The target was Bm10515, a protein from the Spiruromorpha group of nematodes, and the sequence used may be only one domain of it. Its binding site combined a largely hydrophobic surface, formed by strands and short helices, with polar loops and several acidic side chains.

Target sequence: MASVTLFARVAATVVMLTANTNALVCYENDESGKVYEISNESWDYCVFIPGYEESRVFGIGPEVDWTKTYDEAFSTSDKIYQVLSICLLEKYDFGQLNPKSAIDPSESVEFIFRCICSYDRCNSATTFSNYLKTIKLDNASSSAEKN

Starting minibinder, 94 residues: GMLKELDNYEEILEMMKALSGGKDPEAGELVDEGLEMVAELREMLEEVDEDDEDVQEFFDDLQDIMIILYIRLSRRDPRSHFQVMSRVPEIRKQ

Predicted complex (target, then binder):
Amino acid sequence: MASVTLFARVAATVVMLTANTNALVCYENDESGKVYEISNESWDYCVFIPGYEESRVFGIGPEVDWTKTYDEAFSTSDKIYQVLSICLLEKYDFGQLNPKSAIDPSESVEFIFRCICSYDRCNSATTFSNYLKTIKLDNASSSAEKN
Amino acid sequence: GMLKELDNYEEILEMMKALSGGKDPEAGELVDEGLEMVAELREMLEEVDEDDEDVQEFFDDLQDIMIILYIRLSRRDPRSHFQVMSRVPEIRKQ
């Protein structure tokens, strides 16, 4: 009686602790182009930016105020419908900060294409085509329970 | 007003400095120049109104430093850019 109860409580505690310590693992590269796997409990998403000589990858969390917007989009997912990634083409018109700028108008605009995903190591690809392929392969099977 | 805008730019510049960690010395020099310009503009505003032509011209120069920094950051430090840019829309939400 006591030994069975003790084992059950210990097992339940261990399961609860491991479930509560799940950290998101994202790829992150540095200036040299080296890619690392980084685990961080504060991260909500992994980021992939194609379009350089090499991709840029990193994790993000609350330090990026926009994660609340991404939360809303991903929350539309359910058992059947899943948002696996969000990709955005963004334009920053920095010339709006100074209409009298001496900077050439074409040099005051920046375009950024970035993709966001929310599961471990989802941002491993080096090209956008490979990113899409990897996301699809990672999620290729039904997760429905079978009898 | 301009004093509020200077407070906002100072905050952004300090964030850039903290996030840089010395990895981009050219950006660091521009950040330091921007901070010096903020301080100088505050001193000028103790003597003249923000509508003063020389004040406005100096402020325009500061804004160009910020533009250069935003562009450079997006190209060289996407993580920091992502963090910084999420603050910029909040500052100019009007």
């Amino acid at each position: 009686m006591a030994s069975v109860t003790l084992f059950a409580r210990v097992a339940a505690t261990v399961v609860m602790l491991t479930a509560n310590t799940n950290a998101l693992v994202c790829y992150e590269n540095d200036e040299s182009g080296k890619v690392y796997e980084i685990s961080n409990e504060s991260w909500d998403y992994c980021v992939f930016i194609p379009g350089y000589e090499e991709s840029r990858v990193f994790g993000i969390g609350p330090e990026v105020d926009w994660t609340k917007t991404y939360d809303e989009a991903f929350s539309t997912s359910d058992k059947i419908y899943q948002v696996l990634s969000i990709c955005l083409l963004e334009k920053y018109d920095f010339g709006q900060l100074n209409p009298k700028s001496a900077i050439d108008p074409s040099e005051s605009v920046e375009f950024i294409f970035r993709c966001i995903c929310s599961y471990d190591r989802c941002n491993s690809a080096t090209t956008f085509s490979n990113y899409l392929k990897t996301i699809k392969l990672d999620n290729a099977s039904s997760s429905a329970e079978k009898n | 007003g301009m004093l509020k805008e200077l407070d906002n730019y100072e905050e952004i510049l300090e964030m850039m400095k903290a996030l840089s960690g010395g990895k981009d010395p050219e950006a660091g020099e521009l950040v330091d120049e921007g901070l010096e310009m903020v301080a100088e503009l505050r001193e000028m505003l103790e003597e003249v109104d923000e509508d003063d032509e020389d004040v406005q011209e100096f402020f325009d120069d500061l804004q160009d430093i910020m533009i250069i920094l935003y562009i450079r950051l997006s190209r060289r430090d996407p993580r920091s850019h992502f963090q910084v840019m999420s603050r910029v829309p909040e500052i100019r939400k009007q």

All structures and outcomes here were computed rather than measured, and real binding may differ.

The binder met the target with its third and fourth helices. Helix 3 lay across target F94, L97 and the loop from N98 to S108, while helix 4 covered target F58, V64, W66 and Y92. Each design was made from, and compared with, the best one so far, called the baseline.

The first edit was H81Y in helix 4, where the histidine rested against target Y92. The design ranked about level with the baseline. Tyrosine kept that contact and also reached target F94 and I112, but the wider footprint brought no evident benefit, and histidine stayed.

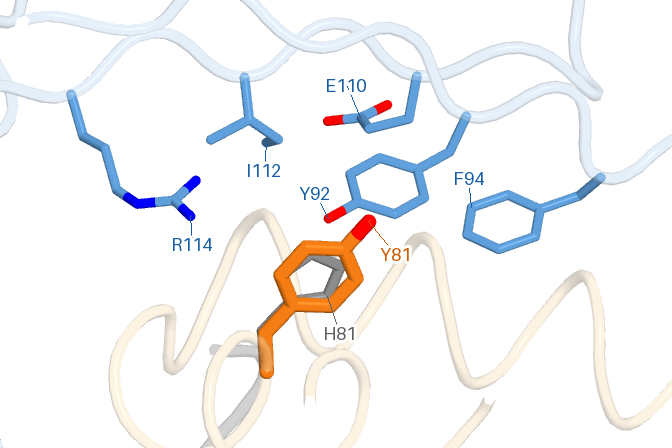
H81Y, with the old side chain in gray, the new one in orange and target residues, including Y92, F94 and I112, in blue. Each close-up shows one of several predicted models, with close polar atoms joined by dashes; the text goes by what most predictions agree on, which may be fewer bonds.

Next door, F82A removed a ring that touched a broad target patch including V47, F58, V64, W66 and R114. Predicted affinity hardly changed. Alanine reached only target V64 and W66, which suggests that a residue can have many neighbours without being essential. The edit was not kept.

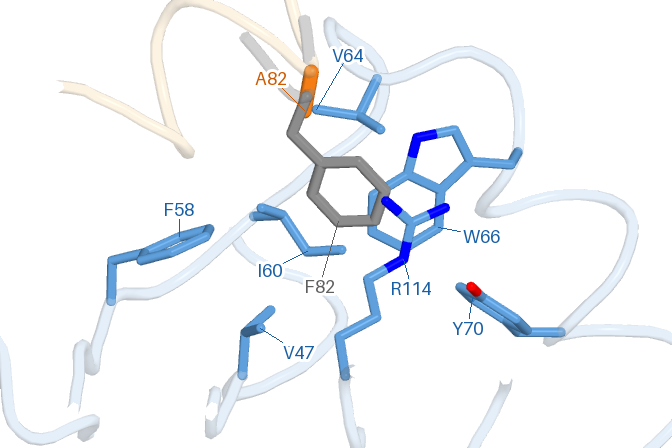
F82A among target residues including F58, V64, W66 and R114.

R76Y, in helix 3, replaced an arginine that only grazed target R56. This design scored below the baseline. Tyrosine found no lasting partner, and binder F82 lost touch with target V64 and W66. A positive charge may have suited this acidic site, although the arginine's direct contacts did not explain the result.

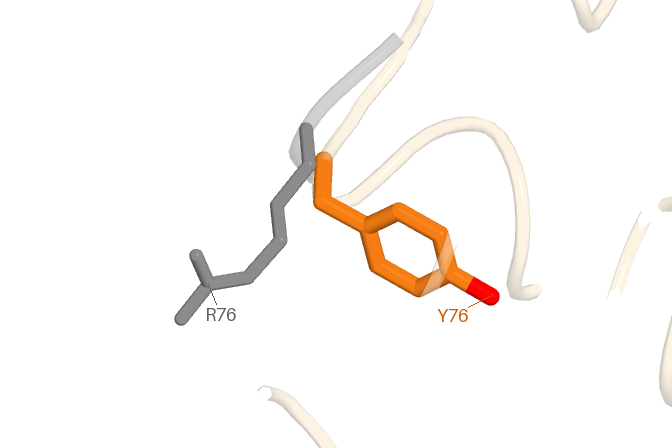
R76Y, with no target residue near enough to be drawn.

F82W put a larger ring in place of the phenylalanine that lay against target F58, V64, W66 and their neighbours. It performed about as well as the baseline in silico. Tryptophan retained much of the patch, including target F58, W66 and R114. The position appeared tolerant of both small and large side chains, and phenylalanine remained.

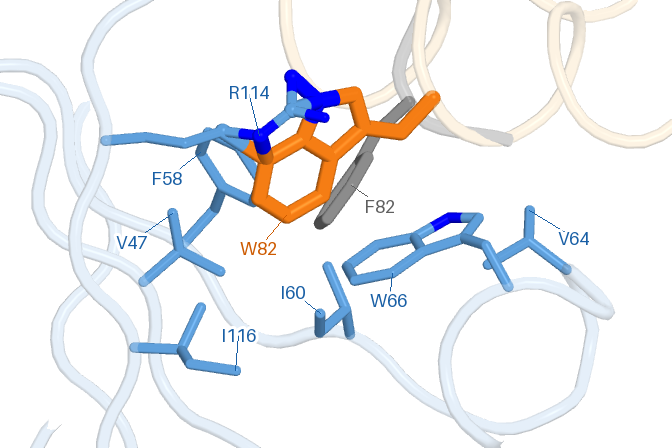
F82W beside target residues including F58, I60, W66 and R114.

In helix 3, D64L replaced an aspartate that hydrogen-bonded to target N98, S101 and the backbone of A102, and also touched target I103. Predicted affinity decreased sharply. Leucine kept only the I103 contact. Its side chain is similar in size but cannot form hydrogen bonds, so the helix probably lost a polar anchor on the target loop.

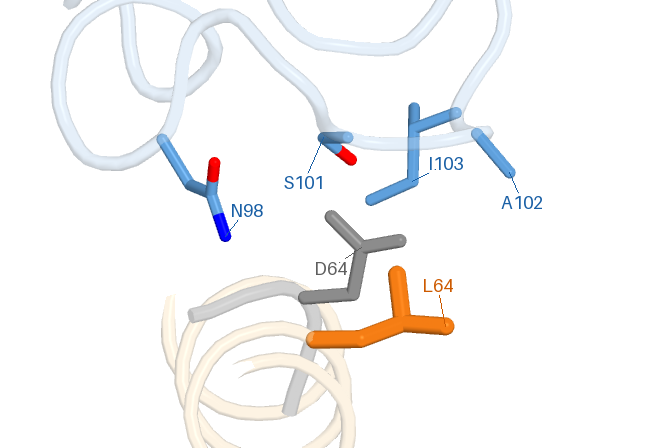
D64L facing target N98, S101, A102 and I103.

D64Q exchanged the same loop-bonding aspartate for a longer, neutral amide. The design underperformed the baseline in silico. Glutamine touched target I103 but made none of the hydrogen bonds. Polarity alone seemed insufficient, perhaps because the loop needed a particular reach or charge.

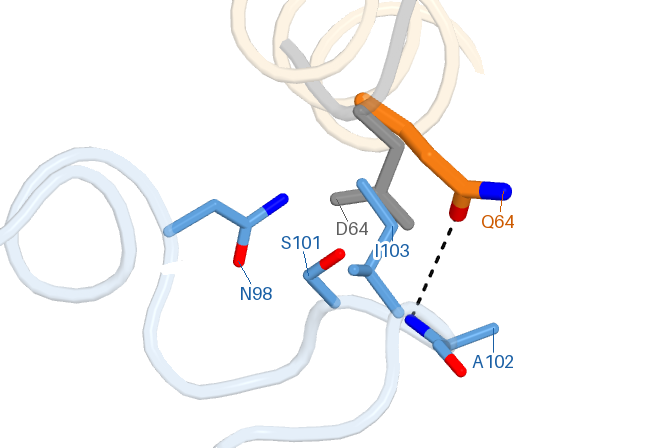
D64Q beside the target loop residues N98, S101, A102 and I103.

M85F altered a helix 4 methionine that nestled against target W66, Y92 and F94. It ranked lower than the baseline. Phenylalanine kept Y92 and F94 but lost W66, while binder Q83 and S86 lost packing against target E63 and D65, respectively. The W66 contact had also vanished harmlessly in both F82 designs, so a rigid ring disturbing its neighbours is the likelier explanation.

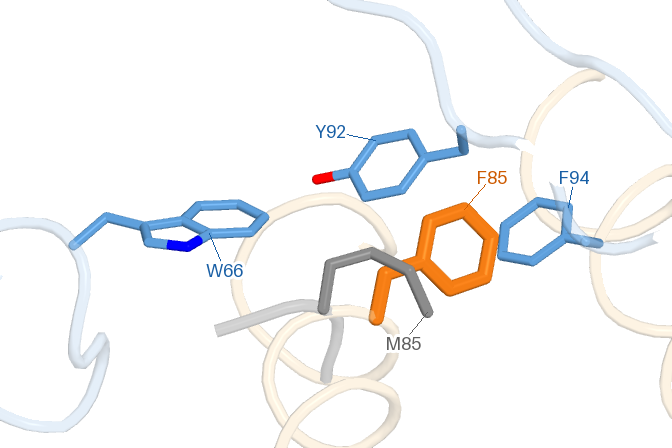
M85F with the target aromatics W66, Y92 and F94.

D64S shortened the aspartate that bonded to target N98, S101 and A102. The result scored below the baseline. Serine kept the hydrogen bond to target S101 and the contact with I103, and binder Q63 gained a bond to target N98. Taken with leucine and glutamine, this suggested that aspartate's branched carboxylate was especially suited to bridging the loop.

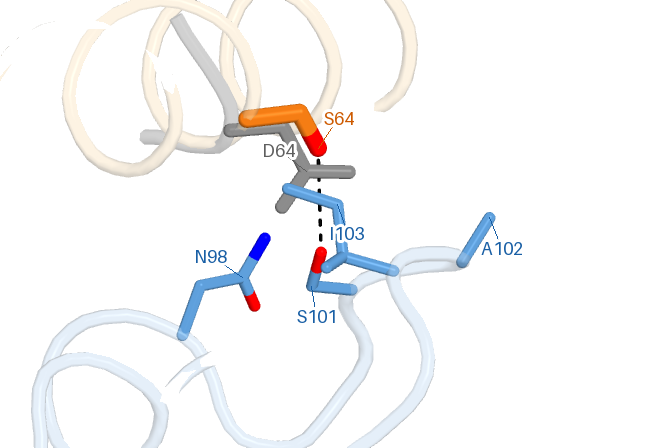
D64S near target N98, S101, A102 and I103.

M85K introduced a charge where methionine had met target W66, Y92 and F94. Predicted affinity decreased. Lysine made no stable contact with the target, plausibly because its charged tip favored water over the aromatic patch. Methionine, both flexible and nonpolar, offered a combination that neither replacement had, and it stayed.

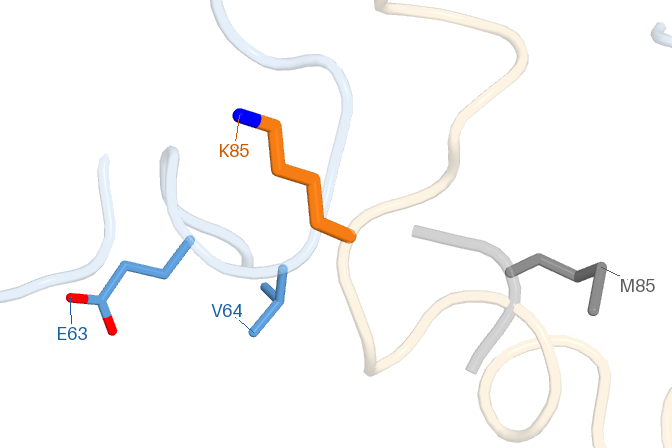
M85K with target E63 and V64, the old binder superimposed on the new pose.

I67F enlarged a helix 3 isoleucine seated among target F94, L97, I103 and S108. The design ranked far lower than the baseline. The binder could not be placed on the target with confidence, so no new contacts could be assigned. The ring may simply have been too bulky for this hollow.

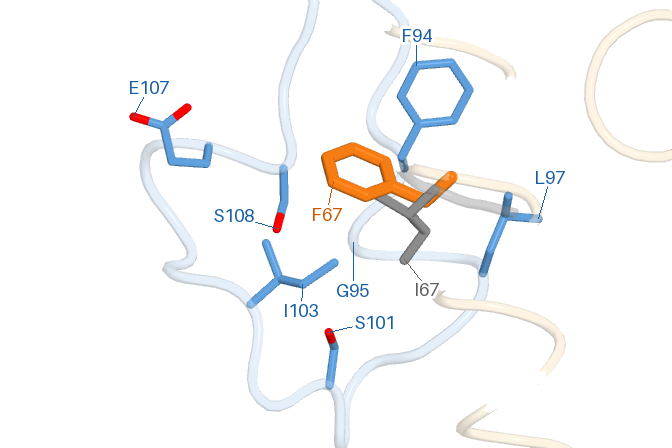
I67F with target residues including F94, L97, I103 and S108.

Further along helix 3, S74A removed the hydroxyl from a serine that lay against target E110. This design outperformed the baseline in silico. Alanine still touched E110, and the changes appeared around it. Binder R75 gained a salt bridge to target E107, and binder I71 and H81 reached target V109 and I112, respectively, while binder F82 shed some contacts. Alanine favors helices and may have helped this one settle against the target. S74A was carried forward in the new baseline.

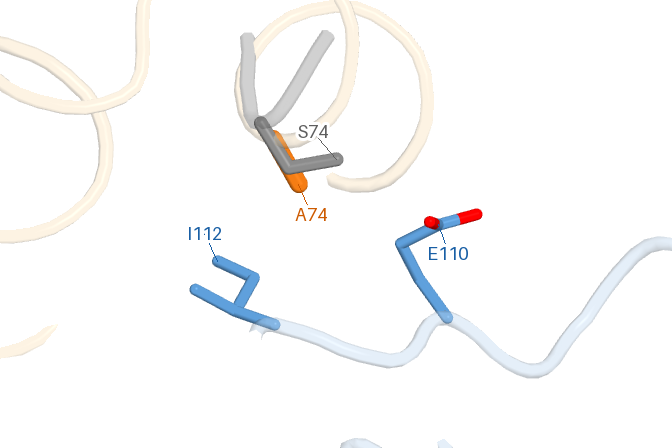
S74A next to target E110 and I112.

On that background, I67Y replaced the isoleucine surrounded by target F94, L97, I103 and S108. It scored far below the baseline. Tyrosine touched target F94, L97 and N98 and hydrogen-bonded to the L97 backbone, but no longer met I103 or S108. Binder I71 also lost target S108 and V109. As with phenylalanine, the ring probably fitted poorly, and a new hydrogen bond did not compensate.

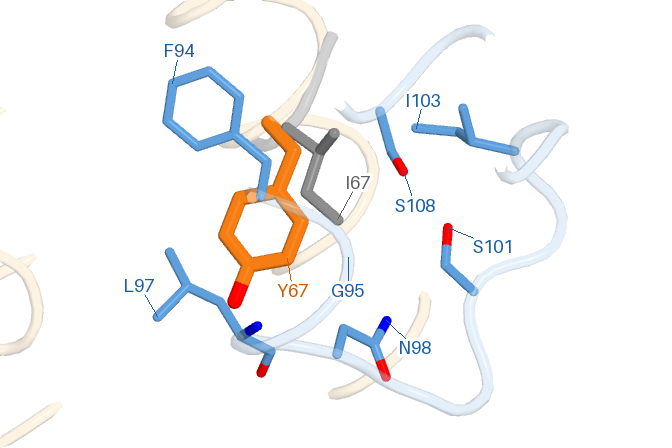
I67Y among target residues including F94, L97, N98 and I103.

R79K, in helix 4, changed an arginine that formed a salt bridge with target E28 and leaned on target F58. Predicted affinity stayed about the same. Lysine preserved both interactions, suggesting that either long, positively charged side chain could serve. The baseline retained arginine.

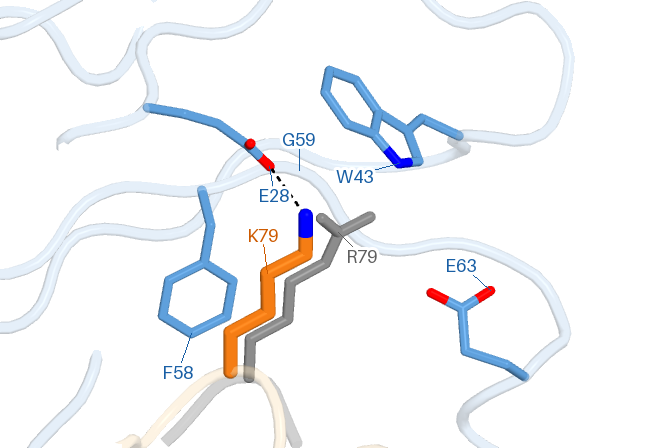
R79K with target residues including E28, F58 and G59.

Near the end of helix 4, R92L removed an arginine that paired with target D65. The design ranked alongside the baseline and was not adopted. Leucine only brushed target L97, and the bridge from binder R75 to target E107 also disappeared. Salt bridges exposed to water often contribute little, which may explain the tolerance.

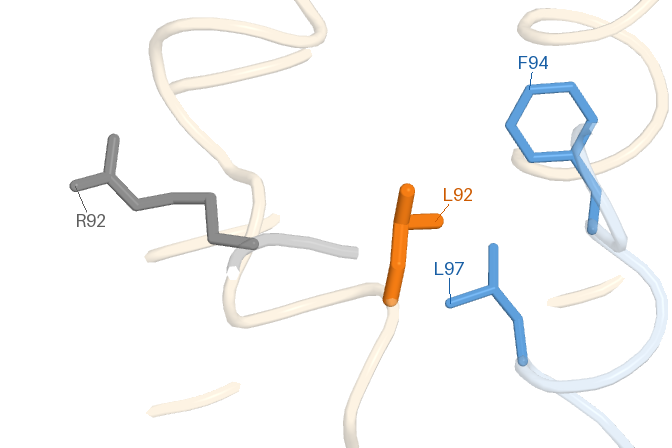
R92L with target F94 and L97, the old binder superimposed on the new pose.

D60N neutralized a helix 3 aspartate that touched target N98 and hydrogen-bonded to it through the binder's backbone. It scored about level with the baseline. Asparagine kept both interactions, as might be expected when the shape is similar and the bond comes from the main chain. Aspartate was retained.

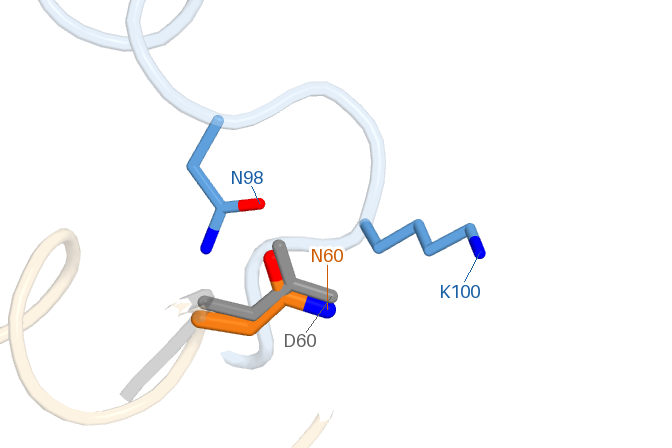
D60N beside target N98 and K100.

Q83N shortened a helix 4 glutamine that rested on target E63. The design underperformed the baseline in silico by a wide margin. Asparagine lost E63 and made only a glancing contact with target V64. Binder S86 also lost a hydrogen bond to the target E63 backbone, and binder F82 lost target I112. Because the amide was preserved, reach was probably what mattered.

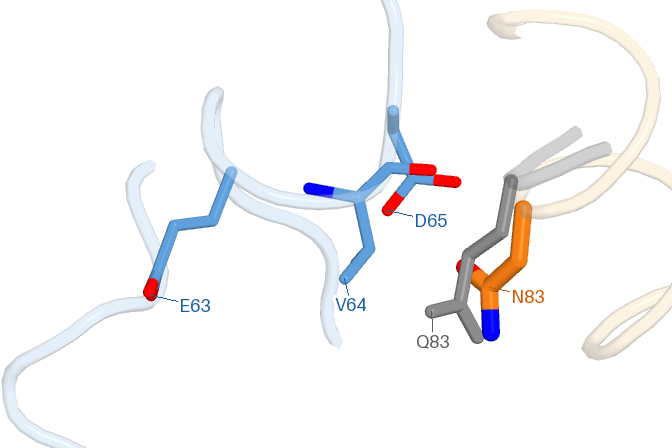
Q83N facing target E63, V64 and D65.

P89F replaced a helix 4 proline that had no persistent contact with the target. Predicted affinity increased. Phenylalanine settled against target W66, and helix 3 adjusted too: binder R75 hydrogen-bonded to the backbone of target S106, and the backbone of binder R76 to target R56, although binder D64 lost its bond to target A102. The gain could reflect aromatic packing, removal of a helix-distorting proline, or both. The edit was kept.

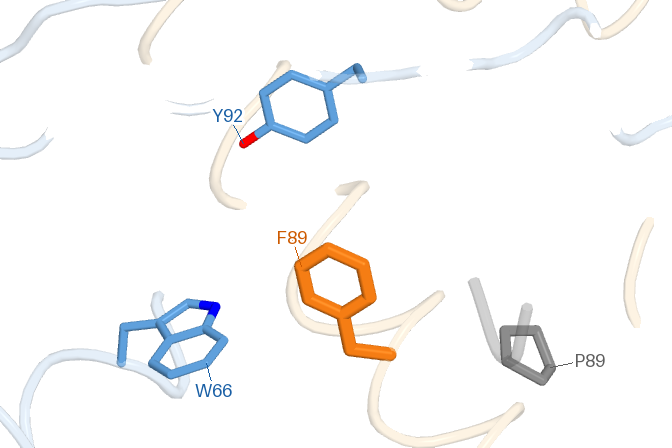
P89F with target W66 and Y92, the old binder superimposed on the new pose.

The best design overall was S74A+P89F, which ranked far higher than the start and had a confidently predicted interface.

Final sequence: GMLKELDNYEEILEMMKALSGGKDPEAGELVDEGLEMVAELREMLEEVDEDDEDVQEFFDDLQDIMIILYIRLARRDPRSHFQVMSRVFEIRKQ

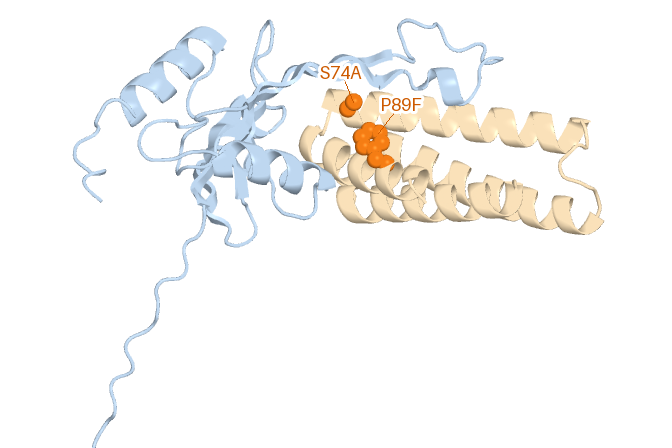
The final complex, with the target in pale blue, the binder in pale orange and the side chains changed by S74A+P89F as orange spheres.

For this target, the predictions favored a helix 3 that combined a close hydrophobic fit with precise hydrogen bonding. That meant isoleucine at binder position 67 against target F94, L97 and I103, aspartate at 64 bridging target N98 and S101, and alanine at 74 beside target E110. Positive charge complemented the acidic surface, with binder R75 pairing with target E107 and E110, and binder R76 with target E31, in the final model.

On helix 4, they favored glutamine at binder position 83 to reach target E63, flexible methionine at 85 against target Y92 and F94, and phenylalanine at 89 against target W66. Binder positions 60, 79, 81, 82 and 92 tolerated the replacements tried. The predictions argued against aromatic rings at 67, tyrosine at 76, a shorter amide at 83, a rigid ring or positive charge at 85, and giving up the aspartate at 64.